Interviewer: The target, a transcriptional regulator from Gammaproteobacteria, ends in a proline that sits at the site beside a stretch of hydrophobic helix. Our binder is a nanobody, numbered sequentially along its chain.

Target: MNCNPINWEDVPYTPSKYDDVTVPNGVVSIIVDQDVSILAAWRIYRGLSQYEVAEKLNTAQSTVSQWEASDRPQKRTREKLAALYNCTPEQLIP

Starting nanobody: QVQLQESGGGLVQAGGSLRLSCAASGNISSFYSVGWYRQAPGKEREFVASIYRGGLRLYADSVKGRFTISRDNAKNTVYLQMNSLKPEDTAVYYCAVRTRRRGSTGYRTAYWGQGTQVTVSS

Here is the predicted structure of the unmutated complex.
Amino acid sequence: MNCNPINWEDVPYTPSKYDDVTVPNGVVSIIVDQDVSILAAWRIYRGLSQYEVAEKLNTAQSTVSQWEASDRPQKRTREKLAALYNCTPEQLIP
Amino acid sequence: QVQLQESGGGLVQAGGSLRLSCAASGNISSFYSVGWYRQAPGKEREFVASIYRGGLRLYADSVKGRFTISRDNAKNTVYLQMNSLKPEDTAVYYCAVRTRRRGSTGYRTAYWGQGTQVTVSS
């Protein structure tokens, strides 16, 4: 494990209390059908564009795009989006 | 190059259980997600379950509460525990790896296994 390249993490799966977190079937369908991240799927599920999210969070559309491209969105980011999407930050962990 | 090999399929009575395995030739923990799909004769391939690097597990509505996906990184293997099987679960089950597209919020299925037959008799 000591030779992992940048942006790769070889993290063994360990069961946790969050393993039972579920997402609505509508979100699952968007992920599978549109081949997008969990963050993008929640936005689409709530009927929001990236511009609308950026406006509501007082940030740039490019920042929203960067969040949605991340393998490991920060907890603070997940908290802001969870409040906007009316879900929990745990439901936004990829 | 990654190769995926499914195993554990077979014939089982309704209400029974099977455990499918997907063994990979590459380091499966470095992929974005690994999932199971199934295809019954004359039907489109449909999503069953997936597990992501961060531990997120997704299930199709038709299998929630009955199927459990898990991963063993030491064995480079993903499992699908199928309980309370029904005749409508009869299908060829495929393992698939999804990888990140460069510079995108999207993912693509990069590798498919050969499939394993599951047959549930009434």
């Amino acid at each position: 494990m000591n030779c992992n390249p940048i942006n790769w993490e070889d993290v063994p799966y360990t069961p946790s209390k969050y393993d039972d977190v579920t997402v609505p079937n509508g979100v699952v369908s968007i992920i599978v059908d549109q081949d997008v991240s969990i963050l993008a799927a929640w936005r689409i599920y709530r009927g929001l564009s990236q511009y609308e999210v950026a406006e509501k969070l007082n940030t740039a559309q490019s920042t929203v795009s960067q969040w949605e491209a991340s393998d490991r969105p920060q907890k603070r980011t997940r908290e802001k989006l969870a409040a906007l999407y009316n879900c929990t930050p745990e439901q936004l962990i990829p | 190059q990654v190769q995926l090999q499914e195993s554990g399929g077979g014939l089982v009575q309704a209400g029974g259980s099977l455990r499918l395995s997907c063994a990979a030739s590459g380091n499966i923990s470095s992929f974005y997600s690994v999932g199971w799909y199934r295809q019954a004769p004359g039907k489109e391939r449909e999503f069953v379950a997936s597990i992501y690097r961060g531990g997120l597990r997704l299930y199709a509505d038709s299998v929630k509460g009955r199927f459990t996906i898990s991963r063993d990184n030491a064995k480079n293997t993903v499992y699908l525990q199928m309980n309370s099987l029904k005749p409508e679960d009869t299908a060829v089950y495929y393992c698939a790896v999804r990888t990140r597209r460069r510079g995108s919020t999207g993912y693509r299925t990069a590798y498919w296994g050969q499939g394993t037959q599951v047959t549930v008799s009434s």

Designer: Every structure and binding outcome here is a prediction, with no experimental measurement behind it. The starting design has no reliable pose, so we cannot say what its residues touch.

Interviewer: Is leucine in place of the binder's Tyr107, in CDR3, a gain-of-affinity mutation?

Designer: No, predicted affinity is about unchanged. The pose remains uncertain, and we keep the starting design.

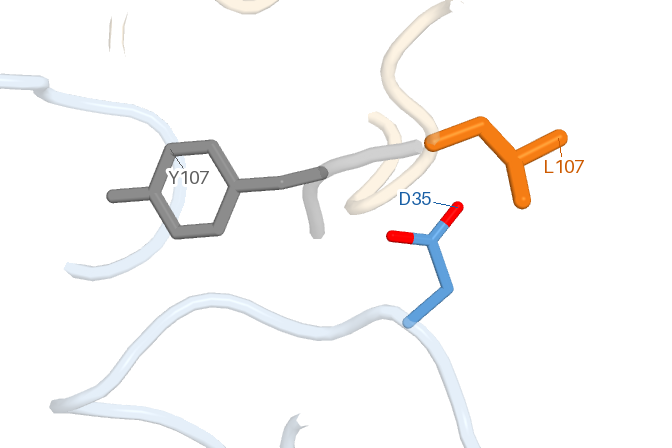
Leucine in place of Tyr107 near target Asp35, with old side chains gray, new ones orange and target residues blue. Only one of the repeated predictions is pictured each time, with dashes for its possible hydrogen bonds; the text goes by what most predictions agree on, which may be fewer bonds.

Interviewer: Assess leucine in place of Tyr32 in CDR1, arginine in place of Tyr59 in CDR2, and glycine in place of Arg98 in CDR3.

Designer: That variant is predicted to lose affinity. No dependable pose shows why.

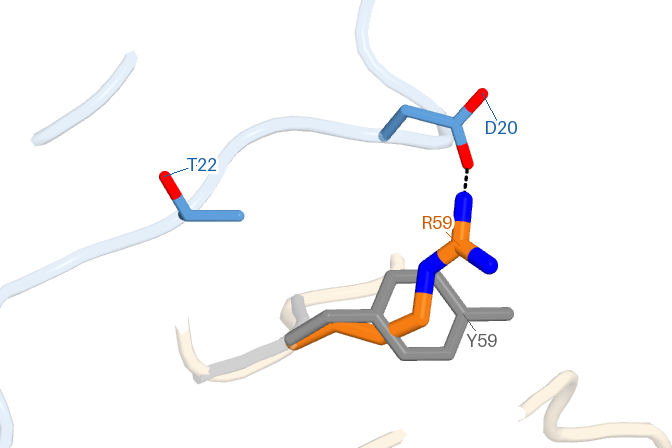
Arginine in place of Tyr59, with target Asp20 and Thr22.

Interviewer: Does combining leucine in place of Gly55, asparagine in place of Arg100 and lysine in place of Arg101 sacrifice binding strength?

Designer: Yes, predicted strength drops. These CDR2 and CDR3 mutations leave the docking unresolved.

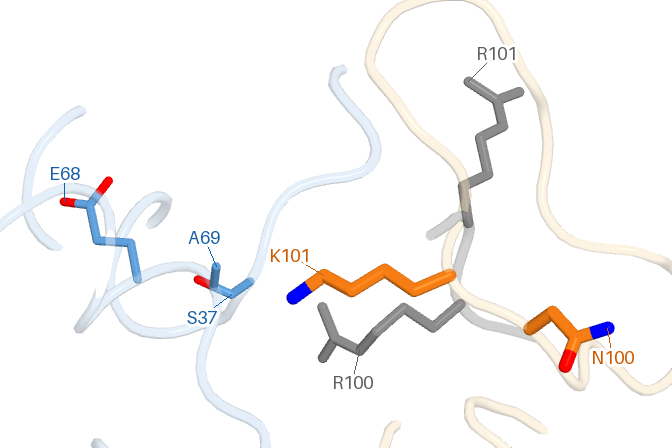
Asparagine and lysine in place of Arg100 and Arg101, with target Ser37, Glu68 and Ala69.

Interviewer: What do you expect from alanine in place of Gly54, histidine in place of Tyr59 and glycine in place of Arg98?

Designer: Likely impaired binding, again without a trustworthy pose. Both variants lacking Arg98 fare worse, but both also change Tyr59 and more.

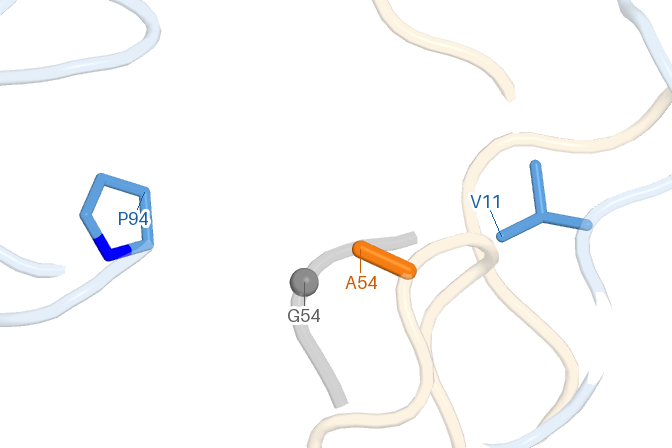
Alanine in place of Gly54, with target Val11 and Pro94.

Interviewer: Does methionine in place of Leu56, in CDR2, gain affinity?

Designer: No, it reduces predicted affinity. Methionine is more flexible, but no reliable contacts explain the loss.

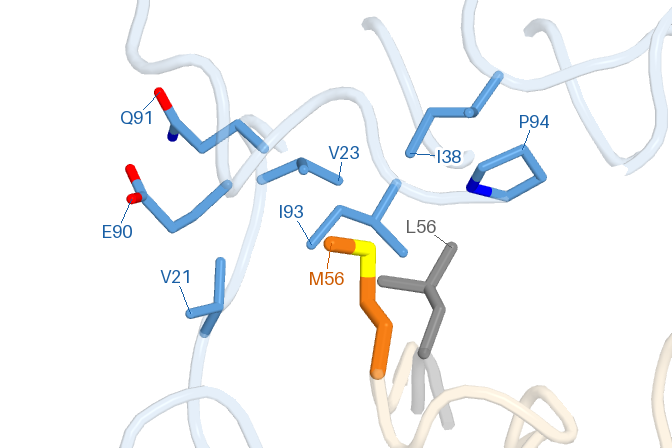
Methionine in place of Leu56, with target residues including Val21, Val23 and Gln91.

Interviewer: Assess leucine in place of Tyr52, leucine in place of Arg100 and alanine in place of Thr105.

Designer: Likely to gain affinity, and this becomes the best design so far. A credible pose appears. In CDR2, Leu52 rests against the target's terminal Pro94. In CDR3, Leu100 meets target Ala69 and Asp71, while Ala105 lies against Glu68 and forms a backbone hydrogen bond with Ser37. Smaller, nonpolar side chains may let the loops settle closer, though no single mutation can take the credit.

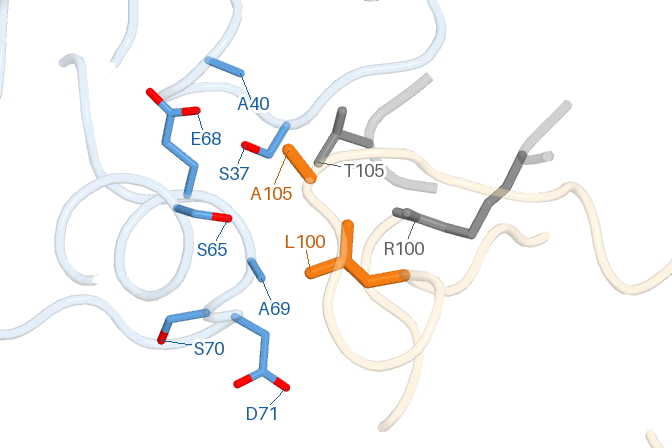
Alanine in place of Thr105 and leucine in place of Arg100, with target residues including Ser37, Glu68, Ala69 and Asp71.

Interviewer: Binder Arg57, in CDR2, lies against target Asp19, forming a salt bridge and a hydrogen bond to its backbone. Does lysine in place of Arg57 sacrifice strength?

Designer: No, predicted strength improves, so we carry it forward. Lys57 has no lasting target contact, while Leu100 now reaches target Ser37. Perhaps releasing Asp19 lets the binder seat better elsewhere.

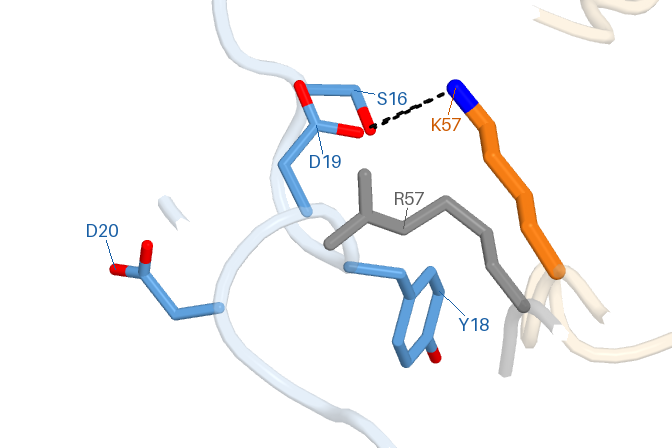
Lysine in place of Arg57, with target Ser16, Tyr18, Asp19 and Asp20.

Interviewer: What about isoleucine in place of Leu52, histidine in place of Gly106 and lysine in place of Tyr107?

Designer: Leu52 sits against target Ile38 and Pro94, and Gly106 grazes Asp35 and Val36. Tyr107 covers Ile31, Asp35 and Val36, with a backbone hydrogen bond to Asp35. Predicted binding is greatly impaired, and the pose becomes unreliable. Altered branching, added bulk or charge beside hydrophobic residues could each be responsible.

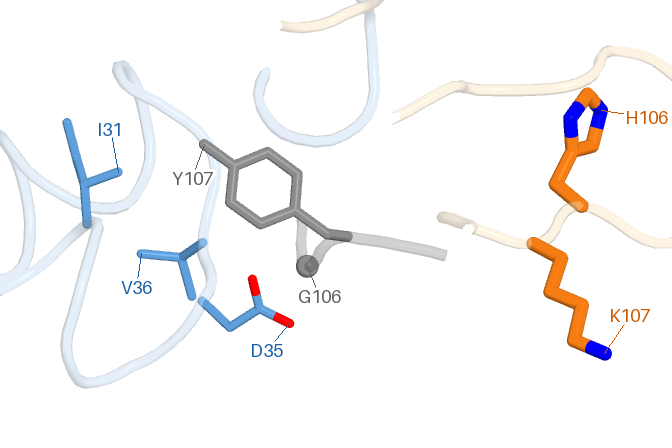
Lysine in place of Tyr107 and histidine in place of Gly106, overlaid on the earlier pose with target Ile31, Asp35 and Val36.

Interviewer: Binder Gly103, in CDR3, just brushes target Ala69. Is proline in place of Gly103 a gain?

Designer: No, predicted affinity falls sharply. Pro103 holds no contact and the binder moves: Tyr32 loses target Ser37, and Leu100 loses Ser37 and Ala69. The loop probably needs glycine's backbone freedom.

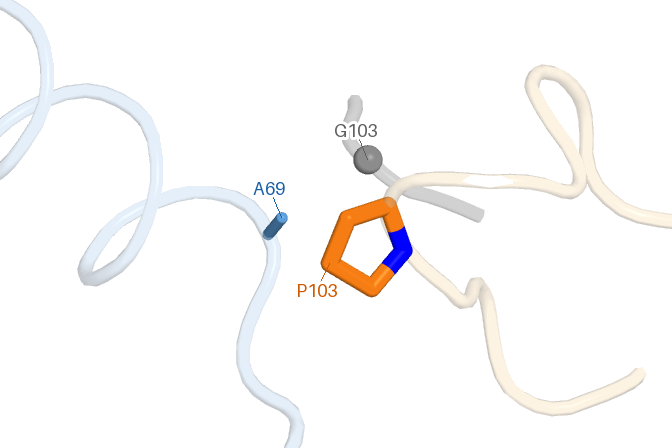
Proline in place of Gly103, with target Ala69.

Interviewer: Binder Gly54 makes a backbone hydrogen bond with target Pro94. Assess aspartate in place of Gly54.

Designer: Likely to lose a great deal of affinity, with no clear pose left. This CDR2 position may accommodate side chains poorly, and an acid could also repel the target's terminal carboxylate.

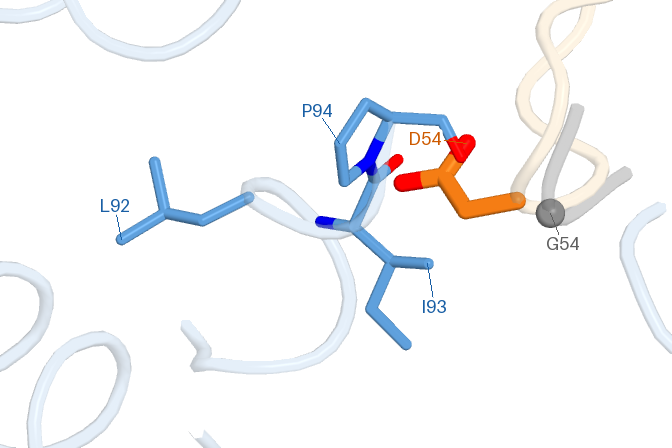
Aspartate in place of Gly54, overlaid on the earlier pose with target Leu92, Ile93 and Pro94.

Interviewer: Is strength sacrificed with proline in place of Gly54, arginine in place of Lys57 and proline in place of Gly106?

Designer: Gly54 bonds to target Pro94, Lys57 is free, and Gly106 skims Asp35 and Val36. Predicted strength drops steeply, and the docking turns uncertain. Proline restricts the backbone and cannot donate a hydrogen bond, which might disturb either loop. The variant also undoes the helpful lysine.

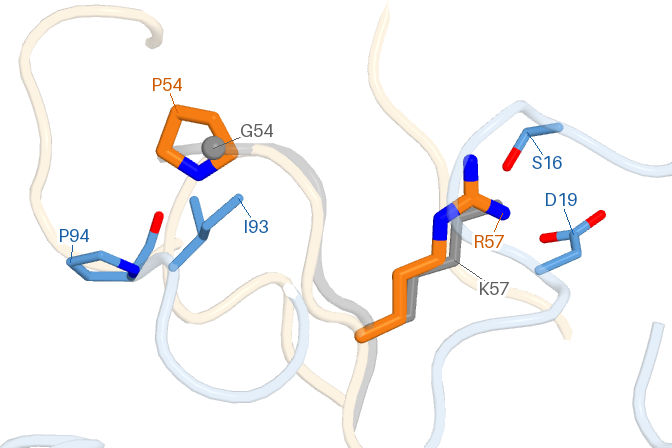
Arginine in place of Lys57 and proline in place of Gly54, overlaid on the earlier pose with target Ser16, Asp19, Ile93 and Pro94.

Interviewer: What is expected of methionine in place of Leu52, isoleucine in place of Gly55 and histidine in place of Ser104?

Designer: Leu52 contacts target Ile38 and Pro94, Gly55 lightly meets Tyr18 and Pro94, and Ser104 grazes Ala69. Binding is likely much impaired, and no convincing pose survives. Crowding is plausible, since small residues give way to bulky ones.

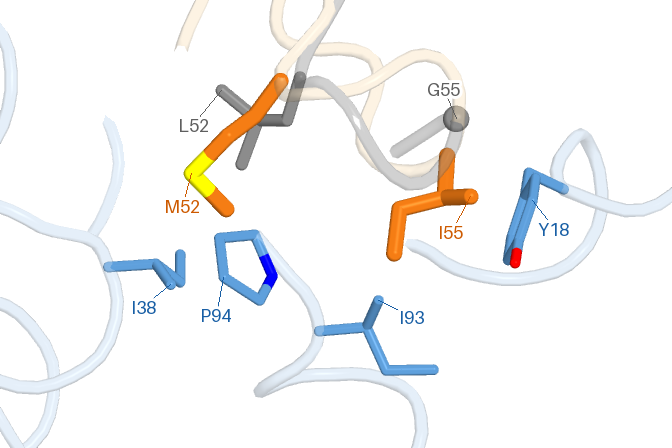
Methionine in place of Leu52 and isoleucine in place of Gly55, overlaid on the earlier pose with target Tyr18, Ile38, Ile93 and Pro94.

Interviewer: Binder Leu58, in CDR2, leans on target Val28 and Ile31. Does alanine in place of Leu58 gain affinity?

Designer: No, predicted affinity is far lower, and the pose is in doubt. Alanine is probably too short to cover that hydrophobic helix face.

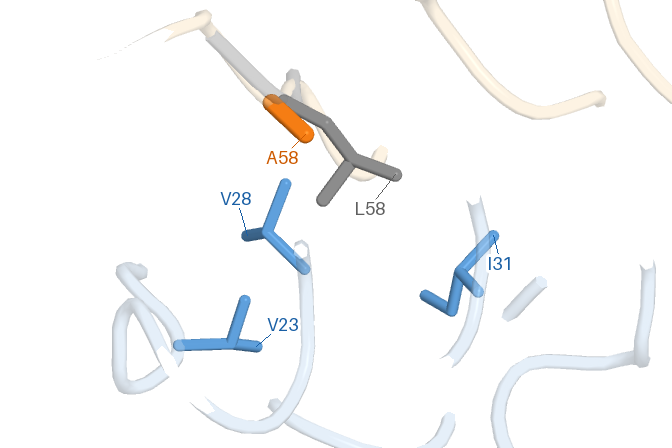
Alanine in place of Leu58, overlaid on the earlier pose with target Val23, Val28 and Ile31.

Interviewer: Assess methionine in place of Leu52, leucine in place of Gly55 and valine in place of Leu58.

Designer: Between them, the old residues touch target Ile38, Pro94, Val28, Ile31 and, faintly, Tyr18. A large affinity loss is predicted, without a settled pose. Valine may also fall short of the helix, though the other mutations cloud that reading.

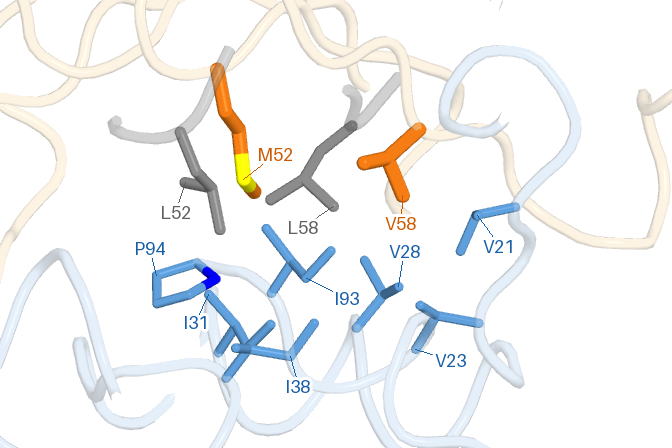
Valine in place of Leu58 and methionine in place of Leu52, with target residues including Val28, Ile31, Ile38 and Pro94.

Interviewer: Binder Arg53, in CDR2, lies along target Asp71 and Arg72, pairing with the acid but close to the like charge. Does glutamine in place of Arg53 sacrifice strength?

Designer: Yes, predicted strength declines. Gln53 only brushes Asp71, Arg72 and Pro94. The salt bridge and packing apparently outweigh the repulsion.

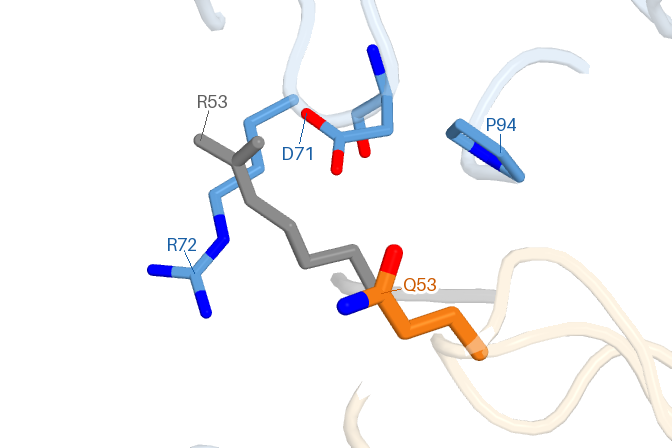
Glutamine in place of Arg53, with target Asp71, Arg72 and Pro94.

Interviewer: Binder Tyr107 still touches target Ile31, Asp35 and Val36. What do you expect from leucine in place of Tyr107 in the best design so far?

Designer: Likely much improved binding, and we keep it. Leu107 retains the backbone bond to Asp35 and contact with Asp35 and Val36, but gives up Ile31. Leu100 loses Ser37 and Ala69. The contacts don't explain the gain. This mutation made little difference in the starting design, so its value seems to depend on the mutations adopted since.

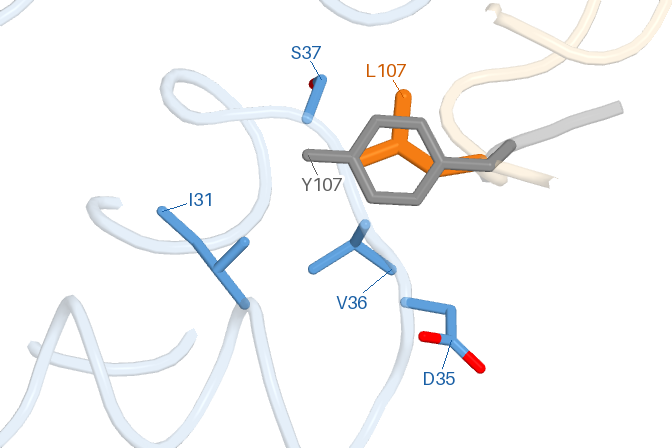
Leucine in place of Tyr107, with target Ile31, Asp35, Val36 and Ser37.

Interviewer: Is there a gain from phenylalanine in place of Gly54, lysine in place of Tyr59 and glutamate in place of Gly103?

Designer: Gly54 bonds to target Pro94, while Tyr59 and Gly103 skim Val28 and Ala69, respectively. Predicted affinity falls a long way. Phe54 keeps the bond and reaches Ile93, but Lys59 and Glu103 find no stable partner. The binder shifts, and Leu52 loses Ile38. Replacing the glycines may distort both loops, although neither change is isolated here.

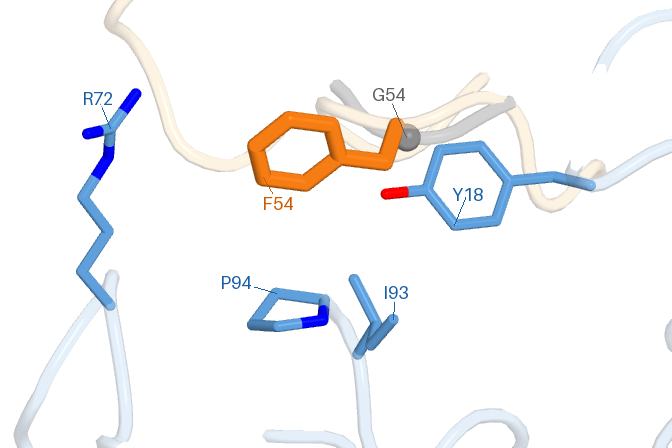
Phenylalanine in place of Gly54, with target Tyr18, Arg72, Ile93 and Pro94.

Interviewer: Which design is best overall?

Designer: The one carrying Leu52, Lys57, Leu100, Ala105 and Leu107. Its interface is confidently modelled, and its predicted binding is far better than at the start.

Final nanobody: QVQLQESGGGLVQAGGSLRLSCAASGNISSFYSVGWYRQAPGKEREFVASILRGGLKLYADSVKGRFTISRDNAKNTVYLQMNSLKPEDTAVYYCAVRTLRRGSAGLRTAYWGQGTQVTVSS

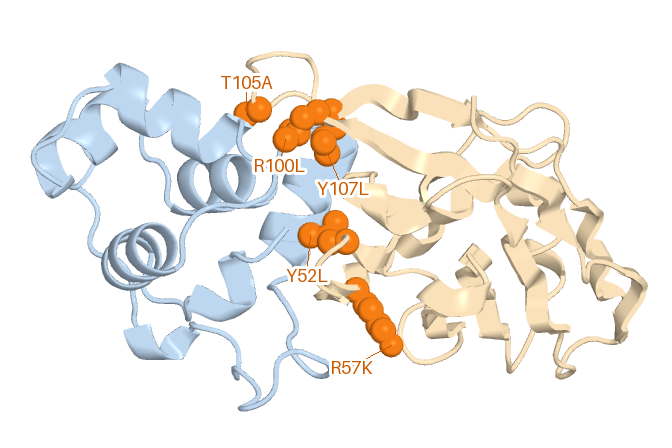
The final complex, with the target pale blue, the binder pale orange and mutated side chains as orange spheres.

Interviewer: What does this target want from a binder?

Designer: The predictions favor aliphatic side chains on its hydrophobic surface: binder Leu52 on target Ile38 and Pro94, Leu56 on Val21 and Val23, Leu58 on Val28, and Leu107 on Val36. Binder Leu100 lies against Ser70 and Asp71, Tyr32 hydrogen-bonds to the backbone of Ile38, and framework Phe47 covers Val32.

Backbone hydrogen bonds join binder Gly54, Ala105 and Leu107 to target Pro94, Ser37 and Asp35, respectively. Binder Arg53 and Arg98 pair with target Asp71 and Asp35, yet position 57 does better with an unpaired lysine than an arginine bound to Asp19. The predictions argue against shortening Leu58, neutralizing Arg53, or replacing Gly54 or Gly103.